Substitutions in a minibinder against an archaeal Roadblock/LAMTOR2 domain protein

The starting design was a 72-residue minibinder that sat with its second and third helices against a largely helical face of its target, an archaeal Roadblock/LAMTOR2 domain-containing protein. The structures and binding effects described here were all computed, so they are plausible estimates rather than measurements.

Target sequence: MSELSAIRIALDELRKTEHVLDAALVSRGGMFIMGGTPKEVHRETFAAMSAIIFGAAETTSSELREHLVKVRVELAEQIVFLIGVGPKHLIAIITDLEADEEMIVQKSKGLIPKVELML

Starting binder: SLEGMSKDELFRHLERNARDAARRYRISERLLQNVVRGLRKLLRAAPPREAARLAEFLAVATTDFFRRNPGQ

The two are predicted to dock like this:
């Protein structure tokens, strides 16, 4: 099984998780890699802004001498989670307000070995 | 300081800042255009009284992002 297929399969499993609306693999440089975003969302703009937000959070964490666990962007009816998956990538997960945050973090961390093999 | 600027003036400042940073850190035009699009949307959505402070943050965050990701 190619590692790109393994990453795609893991993303699809996350996208099928209850309360998850979509999930995208994004480079820390702001490039959309794979996965999906909701229909009304411009993927490339979403990827760029997600990486900017995540990078600002990493800068803050570094100043506090802490390791960033996740970024949670809470909107009126949705949450966007940004989670680092290796040194060059992050995953953006879009959920409703009832999503199981701990499960999402654990599933996202499962992507790290697959991403590191391919990317 | 960006206090007192209209949203249109704030956006022109953000775009100029992003383009200058992109040139400095050799950021692709495609990535720059997506960042500029996102900056415009965020600024447009902001309450008018919050727009200048948001723009100040976005300028710093954008420059830091390009600095950390040269050649993208």
């Amino acid at each position: 099984m190619s590692e790109l297929s393994a990453i795609r399969i893991a993303l699809d499993e996350l996208r099928k998780t209850e309360h998850v609306l979509d999930a995208a693999l994004v480079s820390r440089g702001g490039m959309f890699i794979m996965g999906g975003t909701p229909k009304e969302v411009h993927r490339e703009t979403f990827a760029a802004m997600s990486a900017i937000i995540f990078g600002a959070a990493e800068t803050t964490s570094s100043e506090l001498r802490e390791h960033l666990v996740k970024v949670r962007v809470e909107l009126a009816e949705q949450i966007v989670f940004l989670i680092g998956v290796g040194p060059k990538h992050l995953i953006a997960i879009i959920t409703d307000l009832e999503a199981d945050e701990e499960m999402i973090v654990q599933k996202s961390k499962g992507l790290i070995p697959k991403v590191e093999l391919m990317l | 300081s960006l206090e007192g600027m209209s949203k249109d003036e704030l956006f022109r400042h953000l775009e100029r800042n992003a383009r200058d940073a992109a040139r400095r850190y050799r950021i692709s035009e495609r990535l720059l255009q997506n960042v500029v699009r996102g900056l415009r949307k965020l600024l447009r959505a902001a309450p008018p009284r919050e727009a200048a402070r948001l723009a100040e943050f976005l300028a710093v965050a954008t420059t830091d992002f390009f600095r950390r990701n040269p050649g993208q």

On the binder's second helix, R30 formed a salt bridge with target E44, and N34 hydrogen-bonded to target E44 and T45. Binder V35 rested on target I52, and binder R37 lay against target H42 and T45. On the third helix, binder F57 met target A56, while binder F65 covered target G29, A51 and I52. Binder D64 and R68 both hydrogen-bonded to target T59, and binder N69, in the following loop, touched target G29.

All substitutions below are in the binder. Each candidate was made from, and compared with, the best design up to that point, called the baseline.

1. R30K/L31I/N34H was predicted to diminish binding. The candidate had no reliable placement on the target, so only the old contacts offered clues. Lysine kept the positive charge that paired with target E44 but shortened its reach, and histidine may not have reproduced the hydrogen bonds to target E44 and T45. Binder L31 had only grazed target G29 and A48. The three effects could not be separated.

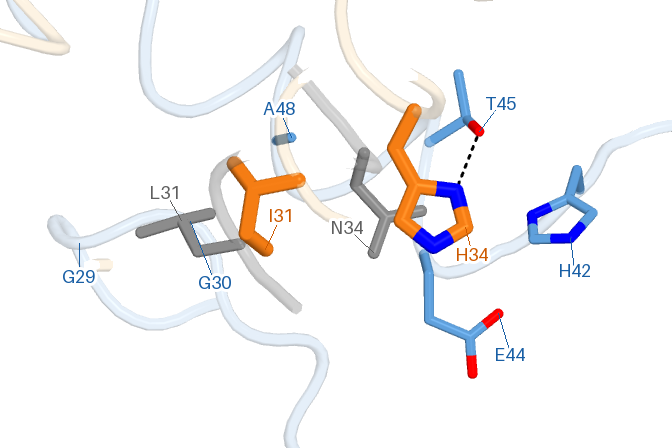
N34H and L31I near target G29, E44, T45 and A48, with old side chains in gray, new ones in orange and target residues in blue. Throughout, dashed lines are the polar contacts of just the one model drawn; the description keeps to bonds found in a majority of the models.

2. With R30L/G38S/A61Q, predicted binding diminished sharply, and no dependable complex emerged. Leucine could not form the salt bridge to target E44. Binder G38 had sat just within reach of target T45 and M49, and binder A61 just within reach of target I52. Larger, polar side chains might have crowded those mostly nonpolar spots.

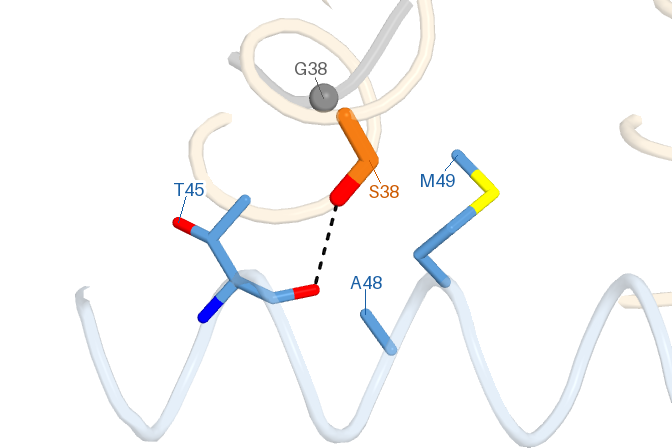
G38S beside target T45, A48 and M49.

3. N34D/D64S/R68M was also predicted to diminish binding, leaving the binder's position uncertain. Aspartate brought a negative charge to a site next to target E44, where repulsion was plausible. The other substitutions, both on the third helix, replaced the residues that had hydrogen-bonded to target T59. Either region could have been responsible.

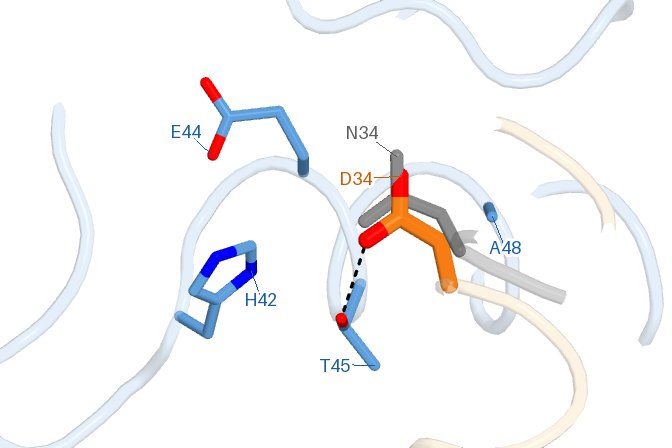
N34D with target H42, E44, T45 and A48.

4. R30T/L31I/L42V was expected to diminish binding severely. Threonine was too short and lacked the charge to replace arginine opposite target E44. Binder L31 and L42 had made only glancing contacts, the latter with target M49. Their replacements branch close to the backbone, which generally suits a helix less well than leucine does. No trustworthy structure was available to test these ideas.

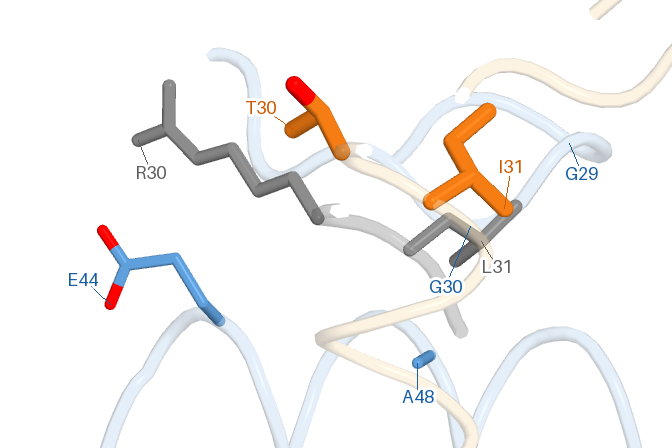
L31I and R30T near target G29, E44 and A48.

5. F65L, on its own, diminished predicted binding. The phenylalanine on the third helix had spread across target G29, A51 and I52, and with leucine the binder no longer settled convincingly. Since both side chains are hydrophobic, this version of the interface probably depended on the ring's size or flat shape.

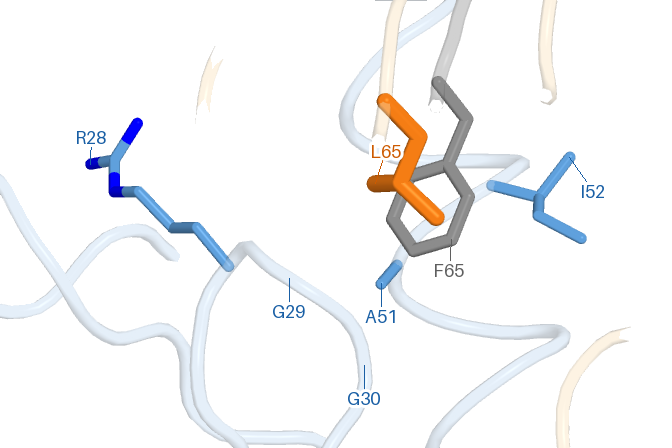
F65L next to target G29, A51 and I52.

6. For L31H/R37H, the prediction was diminished binding. The first histidine put a polar ring where leucine had brushed target G29 and A48. The second replaced the long, flexible arginine that had lain along target H42 and T45, and may have been unable to follow that surface. The new contacts could not be determined.

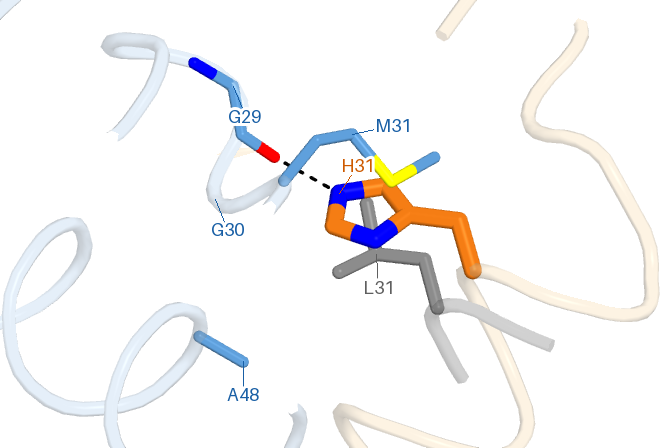
L31H among target G29, G30, M31 and A48.

7. L31T/N34A was predicted to diminish binding too, and yielded no credible arrangement of the two proteins. Both substitutions shrank side chains on the second helix. Alanine offered neither asparagine's hydrogen bonds nor much surface to set against target E44 and T45, while threonine may have lost the light contact with target G29 and A48.

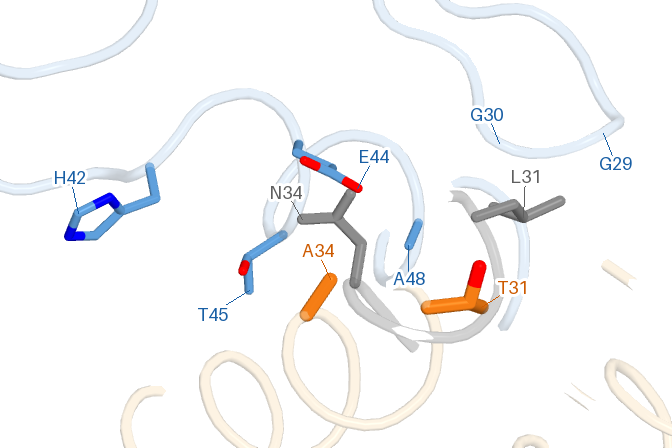
N34A and L31T near target G29, E44, T45 and A48.

8. Predicted binding diminished with L31T/V35T/R44E, and the docking was again unresolved. Threonine resembles valine in shape, but at binder position 35 it would have pointed a hydroxyl toward the hydrophobic target I52, a possible cost. Position 31 also became more polar. Binder R44 had no lasting contact with the target, so the contacts said nothing about reversing its charge.

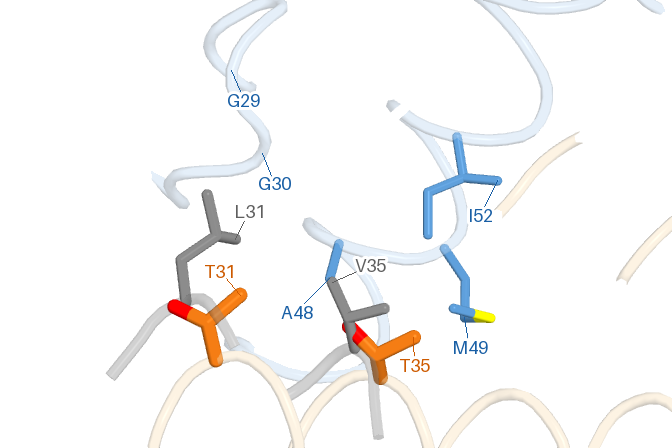
V35T and L31T with target G29, A48, M49 and I52.

9. R37K/F65Y looked conservative, but was predicted to diminish binding greatly. Lysine retained the charge while giving up arginine's flat end group beside target H42 and T45. Tyrosine added a hydroxyl to the ring facing target G29, A51 and I52, where it may have lacked room or a partner. Without a well-defined complex, neither could be singled out.

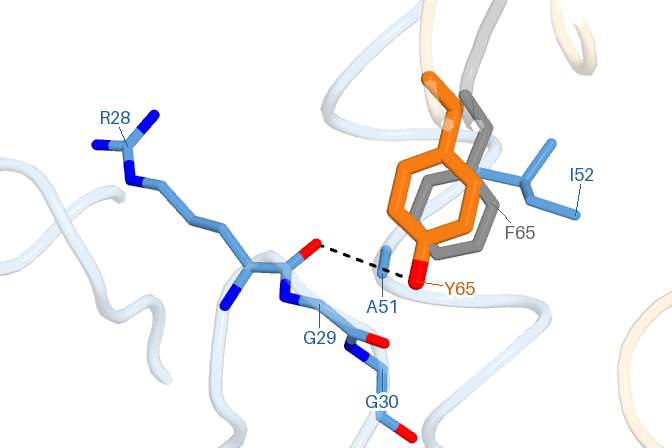
F65Y beside target G29, A51 and I52.

10. The single substitution F65A was predicted to diminish binding, and the binder found no clear resting place. Cutting the ring back to a methyl group presumably removed much of the packing on target G29, A51 and I52. As with leucine, the starting design seemed to have too little contact elsewhere to compensate.

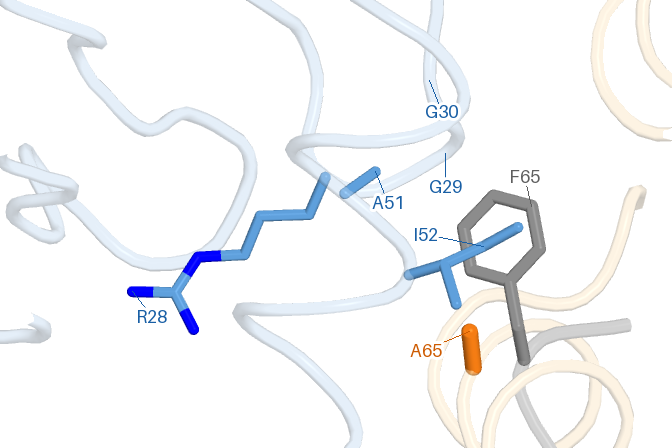
F65A facing target G29, A51 and I52.

11. R30L/N34I/V35A diminished binding in the prediction, with no firm placement to inspect. It removed the charge opposite target E44, the side-chain hydrogen bonds to target E44 and T45, and part of the side chain resting on target I52. With all of that changed at once, it did not show whether binder position 34 needed to be polar. The starting design remained the baseline.

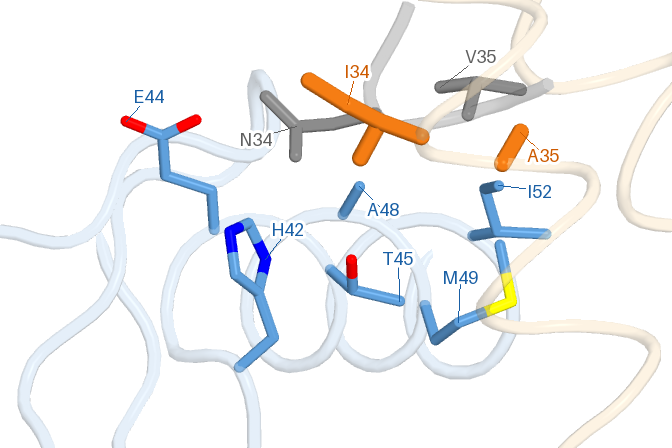
N34I and V35A near target E44, T45, M49 and I52.

12. K41Q/P47R was predicted to boost binding substantially and became the new baseline. Neither old residue had steadily touched the target. Afterwards, binder Q41 on the second helix only skimmed target T45, and binder R47, in the loop after that helix, still had no regular partner. The contacts did not explain so large a gain. Replacing proline may have let the loop adopt a different shape, but neither substitution was tested alone.

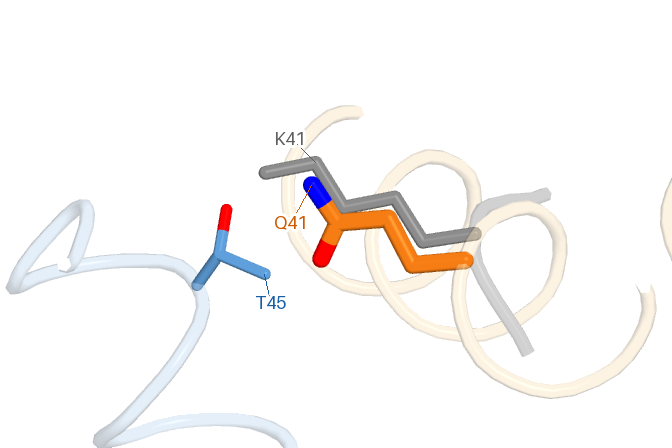
K41Q next to target T45.

13. N34L/L39F/L42F gave a further predicted boost to binding and was carried forward. Binder L34 lost asparagine's side-chain hydrogen bonds, but packed against target E44 and hydrogen-bonded to target T45 through its backbone. The leucines at binder positions 39 and 42 had hardly reached target M49. Both phenylalanines now pressed against it, and F42 also reached target I53.

Contacts appeared farther along the binder as well. Its A45 packed against target L75 and formed a backbone-to-backbone hydrogen bond with target A76, while its R47 came to lie on target E74. The larger rings plausibly filled space over the hydrophobic patch and helped seat the end of the helix, although the gain belonged to the three substitutions together.

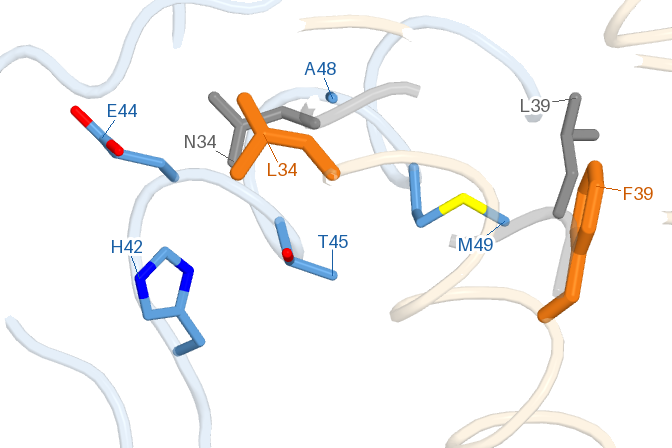
N34L and L39F with target E44, T45, A48 and M49.

14. F65A, tried again on this baseline, was predicted to boost binding and was kept. Alanine retained contact with target I52 but gave up target G29 and A51. Binder V35 gained packing on target M49, while binder L58 lost its contact with that methionine and binder A61 lost its contact with target I52.

This was the reverse of the outcome in candidate 10. One reading was that the remodelled second helix now anchored the binder well enough for the ring to be dispensable, and removing it let the helices settle differently.

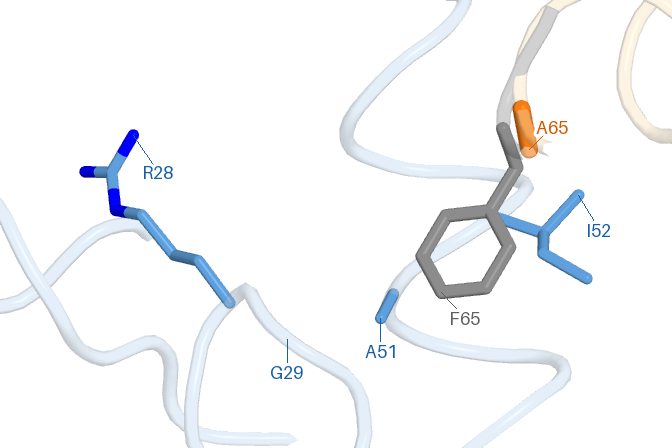
F65A beside target G29, A51 and I52.

15. L34Q/F39M/A45Y was predicted to diminish binding heavily, and no reliable complex remained. Glutamine made the side chain lying on target E44 and T45 polar, and methionine replaced the ring against target M49. Tyrosine added considerable bulk where binder A45 had approached target L75 and A76 closely enough for a backbone hydrogen bond. A clash there was plausible but was not isolated.

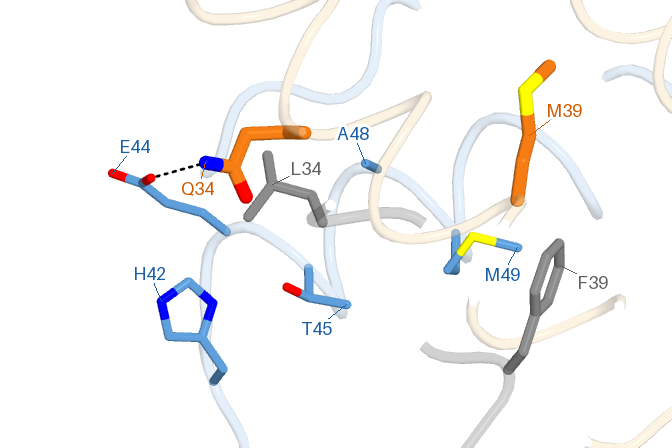
L34Q and F39M near target E44, T45 and M49.

16. L34S alone caused predicted binding to diminish steeply, leaving the binder without a convincing position. Serine could in principle have kept the backbone hydrogen bond to target T45, but it offered little of leucine's packing against target E44 and T45. That suggested side-chain bulk and fit mattered more here than the ability to hydrogen-bond.

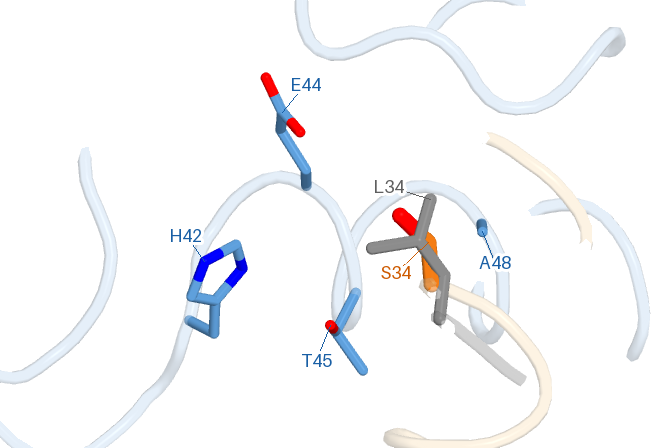
L34S with target H42, E44, T45 and A48.

The best design overall was candidate 14, which carried N34L/L39F/K41Q/L42F/P47R/F65A. It was predicted to bind far better than the starting design, and its interface was modelled with confidence.

Final binder: SLEGMSKDELFRHLERNARDAARRYRISERLLQLVVRGFRQFLRAARPREAARLAEFLAVATTDAFRRNPGQ

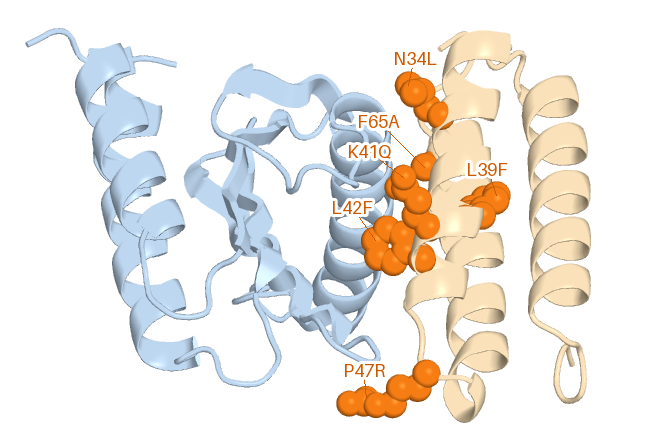
The whole final complex, with the target in pale blue, the binder in pale orange and side chains that differ from the start as orange spheres.

The predictions favored hydrophobic coverage of target M49, I52 and I53. Binder V35, F39 and F42 gathered around the methionine, with F42 extending to target I53, V73 and L75. From the third helix, binder F57 and L58 met target I53, F57 also touched target A56, and binder A65 sat against target I52.

At one edge of this patch, the favored arrangement had leucine at binder position 34 against target E44 and T45, flanked by binder R30 in a salt bridge with target E44 and binder R37 along target H42 and T45. At the other edge, the small binder A45 allowed a backbone hydrogen bond to target A76, and binder R47 ended up in a salt bridge with target E74. Binder Q41 arrived together with R47, and its own role was unclear.

The clearest thing to avoid in the predictions was a small polar side chain such as serine at binder position 34. Replacing binder R30 or R37, making positions 31 or 35 polar, and enlarging positions 38, 45 or 61 also accompanied losses, though only in combinations. Binder position 65 depended on its surroundings: the predictions favored phenylalanine in the starting design and alanine once the second helix and its loop had been remodelled.